This post follows a series of changes to a small designed protein, a 66-residue minibinder, aimed at the competence protein ComK from Sporosarcina.

Target sequence: MELKKYRLDEDALALIPEFKNGRQFTKVLTRNGMLLVEEKQEEILNATLLYYGASLRGARDGAKSILGKIKKMPIMVNETLGHYWFPVISPAKPVCIWLALHHIISYESIDKTHTKVWLSGGSFIIVPISKKSLEEKIQRTCTLRYEIETRTARATEQIREQRTTYEVSKHSGQLNYTFQQVESKEYMNR

Starting binder sequence: MTREELEAKADAAADRIIAELRRLREDDGDDDDGFYIVVQIYRTPNGDFKAKIFVYFIDDDDDDDD

The two are predicted to dock like this:
Amino acid sequence: MELKKYRLDEDALALIPEFKNGRQFTKVLTRNGMLLVEEKQEEILNATLLYYGASLRGARDGAKSILGKIKKMPIMVNETLGHYWFPVISPAKPVCIWLALHHIISYESIDKTHTKVWLSGGSFIIVPISKKSLEEKIQRTCTLRYEIETRTARATEQIREQRTTYEVSKHSGQLNYTFQQVESKEYMNR
Amino acid sequence: MTREELEAKADAAADRIIAELRRLREDDGDDDDGFYIVVQIYRTPNGDFKAKIFVYFIDDDDDDDD
Repeated sequence: MELKKYRLDEDALALIPEFKNGRQFTKVLTRNGMLLVEEKQEEILNATLLYYGASLRGARDGAKSILGKIKKMPIMVNETLGHYWFPVISPAKPVCIWLALHHIISYESIDKTHTKVWLSGGSFIIVPISKKSLEEKIQRTCTLRYEIETRTARATEQIREQRTTYEVSKHSGQLNYTFQQVESKEYMNR
Repeated sequence: MTREELEAKADAAADRIIAELRRLREDDGDDDDGFYIVVQIYRTPNGDFKAKIFVYFIDDDDDDDD
């Protein structure tokens, strides 16, 4: 199926460069089939990020702040959905294969230069990098995910604690009786 | 055929393709790390499973991505 525009969804597994009639397209490997899209891989990624109120440039800057300066930076597409994507080396051009971290089931070495990557739904890709190189790319993407999600969790807990304290203060006078709805504070009980 | 049987057949086919690609590249004396393979497993509208195998060749450039 041929599309002019596409945004990544839960079923998207990989972005593969494709040339048709001298123009660059993207084959999107999905659980439900293969899509041919009249956009470059980075255009698809950027369109998806714009839909969520961000941009590819912003996602790269954010990832750089966490991981430092590296080539072919992994990115967060959507934190709430847990969608993180990373590039695999494309030796000929700046265009490369992109993999969805959340769809990698397992991987195994073919030899020193190629690794088989099993994806959700039974599909697999044999990529032209060593298992060690792939593990490093996966590990960086997992580090990005861990840091972002941990920062969000800490901020959410701080806000919850502040709201709990404020609610107790607003119901003053009978402090201990109003906290019972949400409180988990040792000092208040008594 | 079950999905698992098709996966196994597609996996075996990919292995044979890799072996042949390496044999041909050894005869030329070239480095044969300039390819990748995509194996798509999918379900047709009538419920059958099918596999497609795509072989891509890439130029021999050193792109050390770290």

Every structure and every outcome below was computed by a structure prediction model, and none has been tested in the laboratory.

## Trial 1: Q40E, I58V and D59P

This mutant changed Q40 on the binder's first strand and I58 and D59 on its second. Predicted affinity was about the same as for the starting design, which remained the reference. Q40 had rested against the target's L29 and G33. E40 kept both contacts, added M34, and its side chain hydrogen-bonded to M34's backbone. I58 had touched the target's P128, whereas V58 leaned on V95, as did P59, where D59 had made no steady contact. The extra contacts brought no clear predicted gain, perhaps because a charged glutamate gets little from a greasy neighbor like M34.

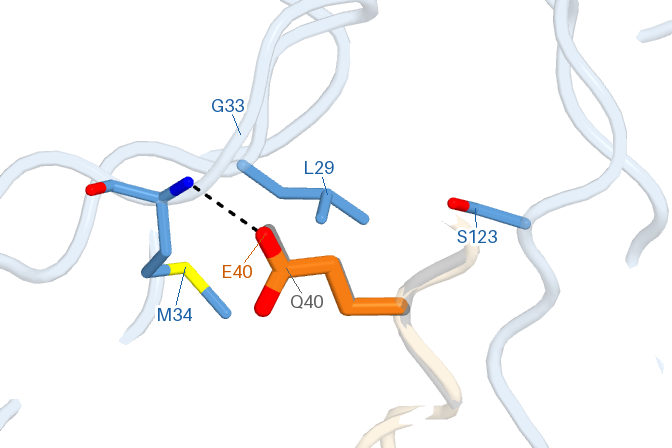
Close-up of Q40E with the target's L29, G33, M34 and S123 in blue, the old side chain in gray and the new one in orange. Only one of the repeated predictions is pictured each time, with dashes for its possible hydrogen bonds; the discussion ignores those that don't recur across predictions.

## Trial 2: R3M, D11E and I18M

All three replacements fell on the binder's helix. The mutant was strongly disfavored by the calculation, and the reference stayed put. M3 kept only a marginal contact with the target's G121. E11 preserved D11's salt bridge with K116 and its contacts with W118 and F124, but it also came near E108, another negative charge. M18 still covered I126 and reached H114, while the binder's R22 lost its hydrogen bond to H114. Repulsion between E11 and E108 may have contributed, though the three changes cannot be separated.

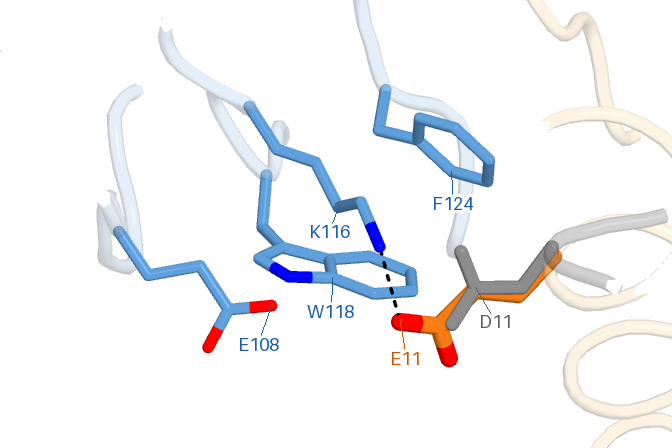
Close-up of D11E with the target's E108, K116, W118 and F124.

## Trial 3: E7I, I18H and I58F

Two helix positions and one on the second strand changed together. The mutant outperformed the reference in silico and became the new reference. E7 had sat against the target's G122, while I7 met the aromatic W118. I18 had covered I126, while H18 turned to I110, D111 and H114 and hydrogen-bonded to D111. F58 held on to P128 and added V95. R22's hydrogen bond to H114 disappeared here too, so losing it did not rule out a better prediction. A likely reason for the gain is better matching: greasy side chains against W118 and V95, and a polar one beside D111. The trial does not show which replacement mattered most.

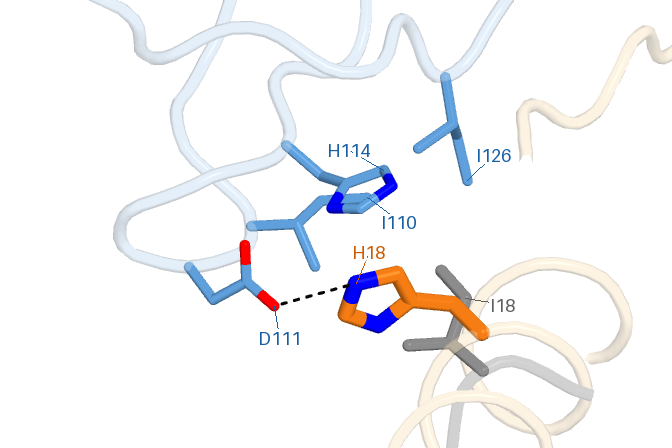
Close-up of I18H with the target's I110, D111, H114 and I126.

## Trial 4: A10I, I37K and Q40M

Here one helix residue and two first-strand residues were replaced. The mutant was far less likely to bind, by the model, and the reference was kept. Position 10 only grazed the target's F124, with alanine or isoleucine alike. K37 retained the backbone pairing with I126 and still lay against that residue. M40 kept L29 and G33 and gained M34. The contact list looks nearly intact, so it does not account for so large a drop. One candidate is the charge that lysine placed beside the greasy I126.

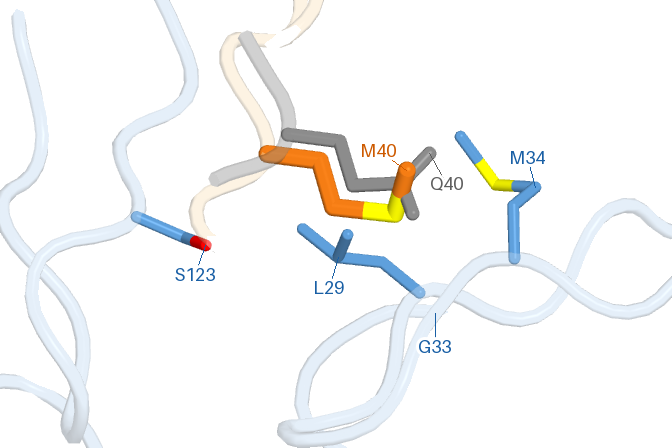
Close-up of Q40M with the target's L29, G33, M34 and S123.

## Trial 5: Q40A

This single replacement trimmed the first-strand residue Q40 to alanine. It was expected to enhance affinity, and the mutant became the reference. Q40 had touched the target's L29 and G33; A40 touched M34 instead. Nearby, the binder's Y42 gained contact with N32, and Y56 exchanged a hydrogen bond to K27 for one to E18. Since nothing else was changed, the predicted gain belongs to Q40A. A small, nonpolar side chain probably suits M34 better than a polar amide does.

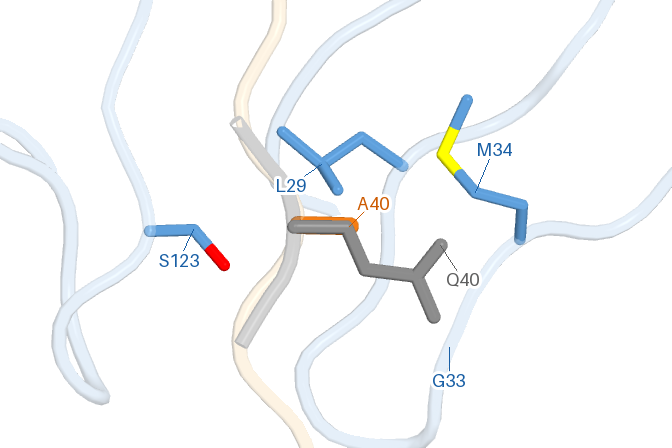
Close-up of Q40A with the target's L29, G33, M34 and S123.

## Trial 6: D11Q, I37L and D62W

The replacements were spread over the helix, the first strand and the loop near the binder's end. Predicted affinity fell steeply, and the reference was unchanged. Q11 still lay on the target's W118 and F124 but lost the salt bridge with K116. L37 kept both the backbone pairing and the side-chain contact with I126. W62 gained a good deal, touching I89, P128 and I129 and hydrogen-bonding to P128's backbone, where D62 had made no steady contact. Those additions did not rescue the mutant. The missing negative charge opposite K116 is a plausible cause, but not an isolated one.

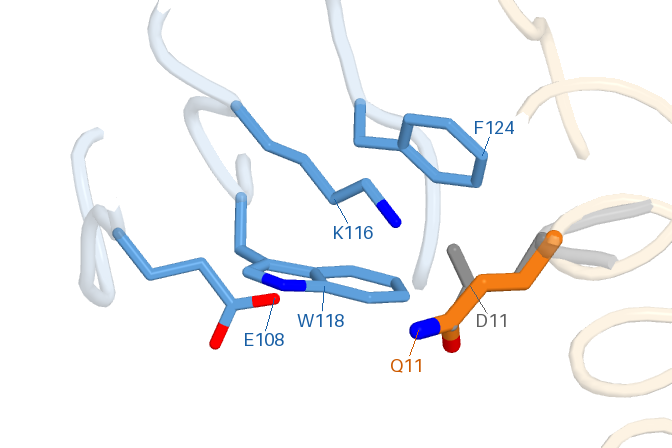
Close-up of D11Q with the target's E108, K116, W118 and F124.

## Trial 7: V38W

The mutant carried one change, in the middle of the first strand. It underperformed the reference in silico and was not kept. W38 touched the same target residues as V38 had, I16 and I125. The differences lay nearby: F35 lost its backbone hydrogen bond to H114, and Y42 lost its contact with N32. Tryptophan is far larger than valine, and its bulk may have disturbed the strand's fit.

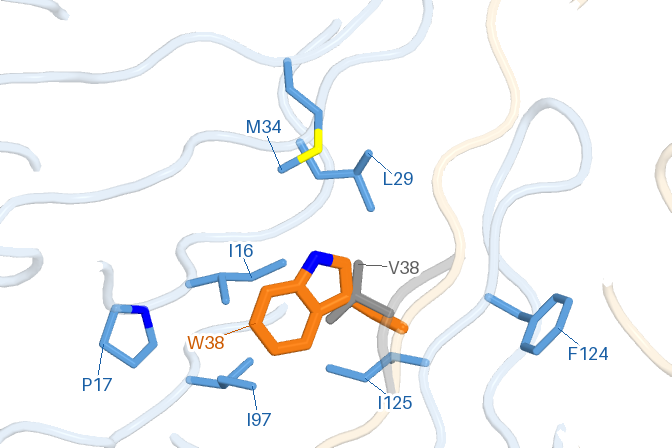
Close-up of V38W with the target's I16, P17, L29, M34, I97, F124 and I125.

## Trial 8: V38P, Y42N and D64L

Two first-strand residues and one in the end loop were replaced. The mutant was disfavored by the calculation, and the reference remained. P38 still met the target's I16 and I125. N42 stayed on N32 and G33, and its side chain formed hydrogen bonds to the backbone of T30 and R31. L64 reached P128 and I129, where D64 had only brushed K72. F35's backbone hydrogen bond to H114 was lost again. Proline generally fits poorly within a strand, which may explain the result, though the other two changes could have played a part.

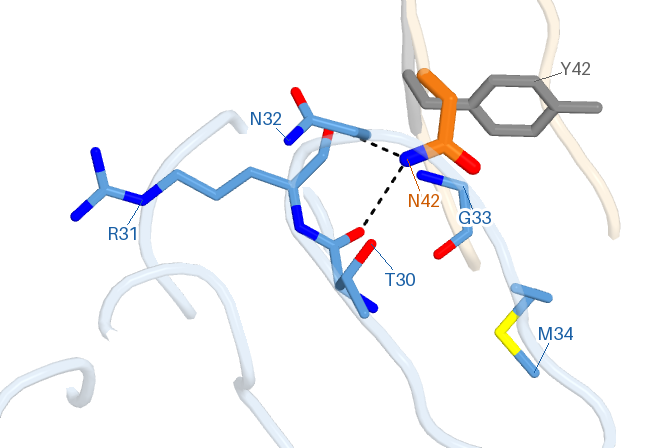
Close-up of Y42N with the target's T30, R31, N32, G33 and M34.

## Trial 9: A14N

This mutant replaced one small helix residue. Its predicted affinity fell sharply, and the reference held. A14 had rested on the target's F124; N14 lost that contact and made only a slight one with I126. Other helix contacts went as well: D11 no longer touched W118, and D15 lost its salt bridge with K116. With only one replacement, the predicted loss can be assigned to it. Asparagine is larger and more polar than alanine, a poor match for an aromatic ring.

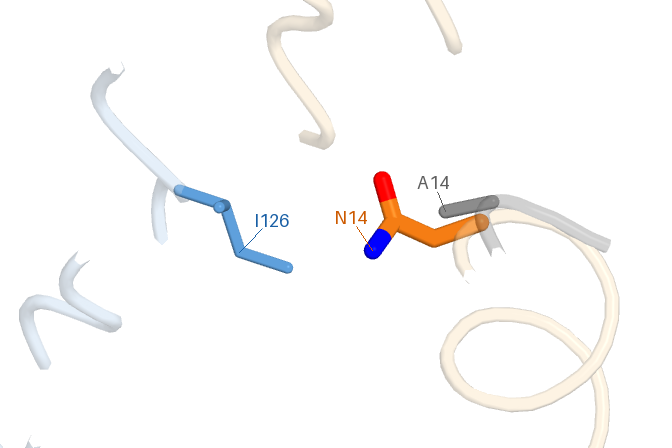
Close-up of A14N, with the old binder laid onto the new pose and the target's I126 drawn.

## Trial 10: A40R, I41L and F54L

Two neighbors on the first strand and one residue on the second changed. The mutant was much less likely to bind, by the model, so the reference stayed. R40 spread over the target's L29, G33 and M34. L41 kept G122 and its backbone hydrogen bond to S123 but lost its side-chain contact with S123. L54 made only a faint contact with M34, which F54 had covered. The whole binder also shifted on the target. Arginine's size and charge near M34 may have contributed, but the trial does not isolate it.

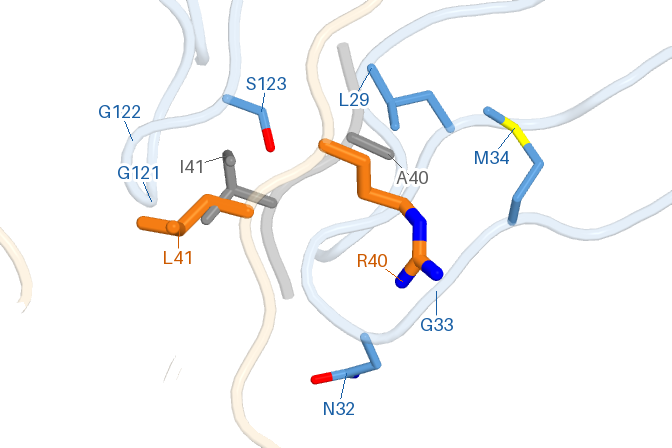
Close-up of I41L and A40R with the target's L29, N32, G33, M34, G121, G122 and S123.

## Trial 11: I37V, I41N and Y56D

The first two replacements were on the first strand, the third on the second. The mutant was expected to show reduced affinity, and the reference was retained. V37 kept I37's contacts with the target's I126. N41 hydrogen-bonded through its side chain to G122's backbone and kept the backbone bond to S123. Y56 had covered I16 and hydrogen-bonded to E18; D56 lost both and left its negative charge close to E18's. That repulsion is a reasonable suspect, although the changes came together.

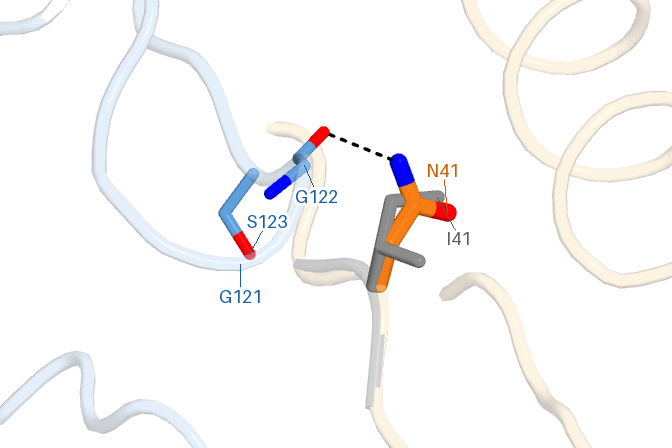
Close-up of I41N with the target's G121, G122 and S123.

## Trial 12: D15Y, I37K and D64R

The changes fell on the helix, the first strand and the end loop. The calculation strongly disfavored the mutant, leaving the reference in place. Y15 touched the target's I110 but gave up D15's salt bridge with K116. K37 lost its pairing with I126 and kept only marginal contacts, while R64 found no steady partner. The binder shifted, and the backbone pairing with I126 passed to V39. Removing the charge opposite K116 and adding one beside I126 both look costly, but their shares are unknown.

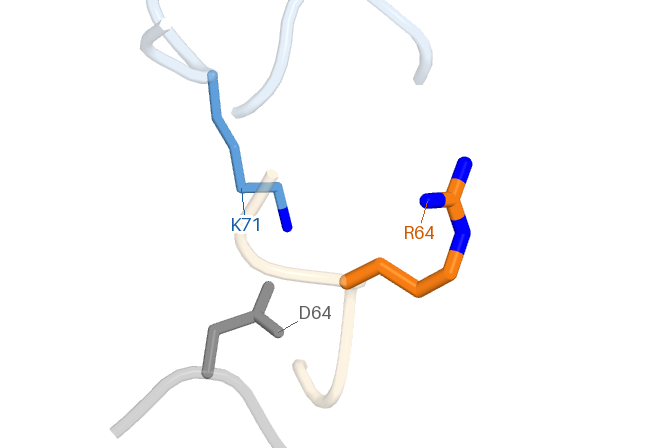
Close-up of D64R, with the old binder laid onto the new pose and the target's K71 drawn.

## Trial 13: D65N

This replacement removed a negative charge from the loop near the binder's end. Predicted affinity was essentially unchanged, and the reference was kept. D65 had made no steady contact in the reference, and N65 only skimmed the target's K72, S133 and K137. With so little contact before or after, a flat result is unsurprising.

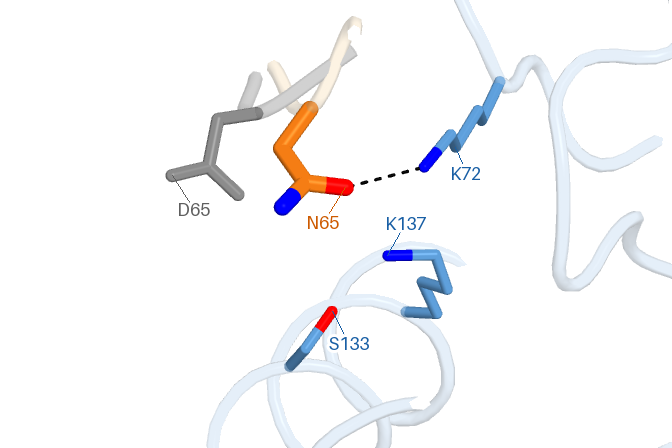
Close-up of D65N with the target's K72, S133 and K137.

## Trial 14: D66Y

The binder's last residue was replaced. The model put the mutant level with the reference, which stayed. D66 had formed a salt bridge and a backbone hydrogen bond with the target's R140. Y66 lost both and lay against K71 instead. The salt bridge therefore seems to have contributed little, perhaps because chain ends tend to be mobile.

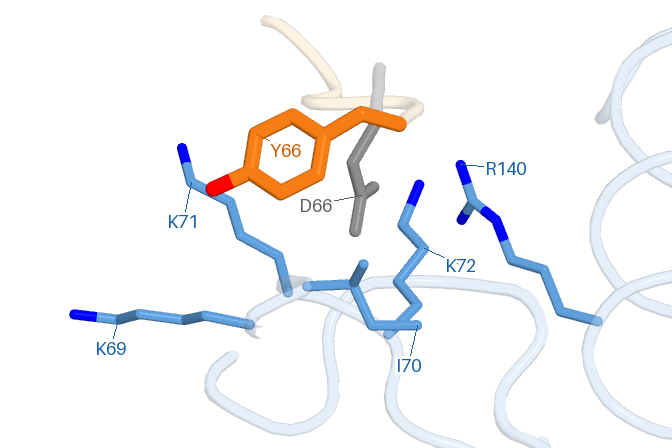
Close-up of D66Y with the target's K69, I70, K71, K72 and R140.

## Trial 15: H18I, I41H and D63N

This mutant returned position 18 on the helix to isoleucine and changed one first-strand and one loop residue. Predicted affinity dropped heavily, and the reference survived. I18 touched the target's I110 and I126 but lost D111 and H114, including the hydrogen bond to D111. H41 kept G122 and the backbone bond to S123. Position 63 made no steady contact with either residue. On the helix, I7 lost W118 and D15 lost its salt bridge with K116. Losing the polar partner for D111 may have hurt, but H41 could be equally responsible.

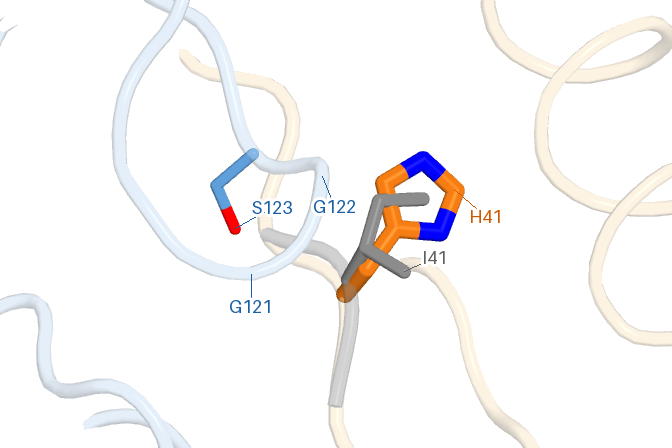
Close-up of I41H with the target's G121, G122 and S123.

## Trial 16: D11T, A14R and D64T

Two helix residues and one loop residue were replaced. The mutant fell far below the reference in silico and was dropped. T11 lost the salt bridge with K116 and the contacts with W118 and F124. R14 left F124 but made a salt bridge with D111 and a hydrogen bond to H114, and T64 hydrogen-bonded to K71. The pose shifted, and D15's salt bridge with K116 was lost too. The new polar contacts apparently did not make up for the lost ones.

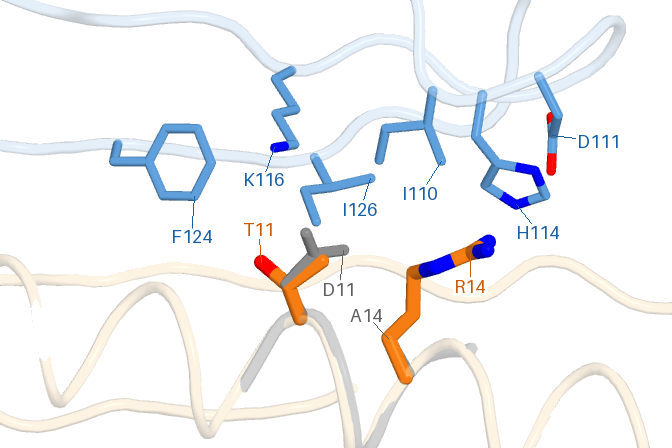
Close-up of A14R and D11T, with the old binder laid onto the new pose and the target's I110, D111, H114, K116, F124 and I126 drawn.

## Trial 17: D33Y, Y36V and Y42R

All three replacements were on the first strand. The calculation gave no clear preference between mutant and reference, so the reference stood. Position 33 made no steady contact before or after. V36 lost the target's I16 but kept I97 and P128 and added I125. R42 remained on N32 and G33. Valine is smaller than tyrosine but still greasy, which may be enough for these neighbors.

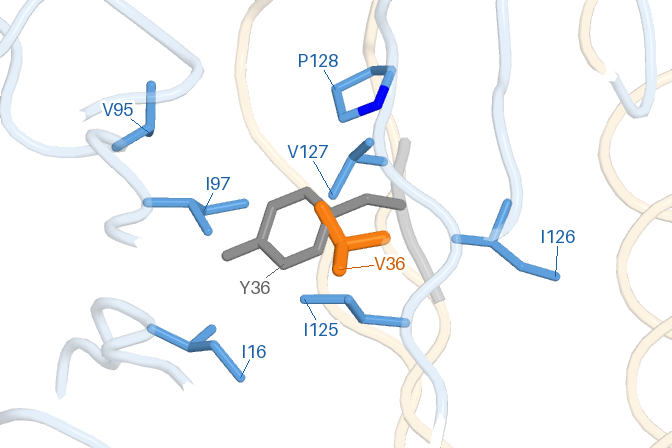
Close-up of Y36V with the target's I16, V95, I97, I125, I126, V127 and P128.

## Trial 18: E26R

The last mutant reversed a charge near the end of the helix. Its predicted affinity matched the reference's, and no change was adopted. Neither E26 nor R26 made steady contact with the target, which fits the flat result.

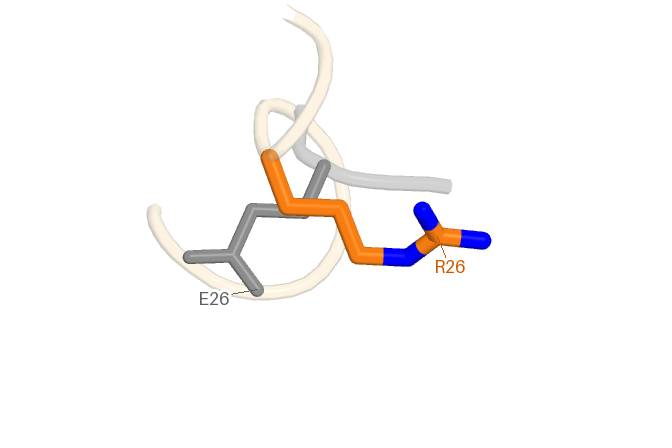
Close-up of E26R, where no target residue is close enough to be drawn.

## The final design

The best design overall was the reference set by Q40A in the fifth trial. It combines E7I, I18H, I58F and Q40A, and its predicted affinity was far above the starting design's.

Final binder sequence: MTREELIAKADAAADRIHAELRRLREDDGDDDDGFYIVVAIYRTPNGDFKAKIFVYFFDDDDDDDD

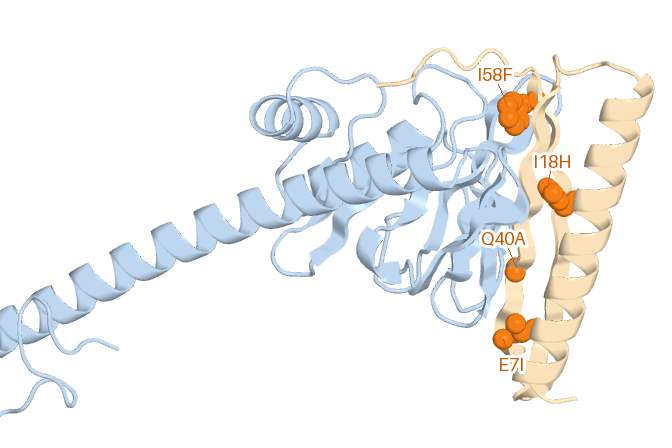
The whole final complex, with the target in pale blue, the binder in pale orange and the side chains that differ from the start as orange spheres.

## What this target wants from a binder

The predictions favor a helix with acids facing K116 and a small nonpolar residue facing F124. The alanine at 14 has the clearest support: asparagine alone was strongly disfavored, and arginine also failed, in company. D11 and D15 are best kept. Every mutant that changed either one did much worse, though always alongside other changes, and even glutamate at 11 did not help. Histidine at 18, near D111, and isoleucine at 7, against W118, came in with a predicted gain but were never tested alone.

On the first strand, the predictions favor isoleucine at 37 and 41, since every mutant that changed either lost ground, again always in company. Position 38 wants something compact such as valine; tryptophan alone was worse. Position 40 favors small, nonpolar alanine, which beat glutamine on its own, while methionine and arginine appeared only in mutants that fared badly. Positions 36 and 42 look more forgiving, as valine and arginine there were tolerated together.

On the second strand, phenylalanine at 58 suits P128 and V95, and tyrosine at 56 looks safer than an acid beside E18, though neither was isolated. Positions 26, 65 and 66 each accepted a single replacement with little predicted effect.

The main things to avoid are polar or bulky groups against F124, extra bulk at 38, and, more tentatively, lysine beside I126 or the loss of negative charge near K116. New contacts alone are a poor guide: several mutants gained them and were still predicted to bind less well.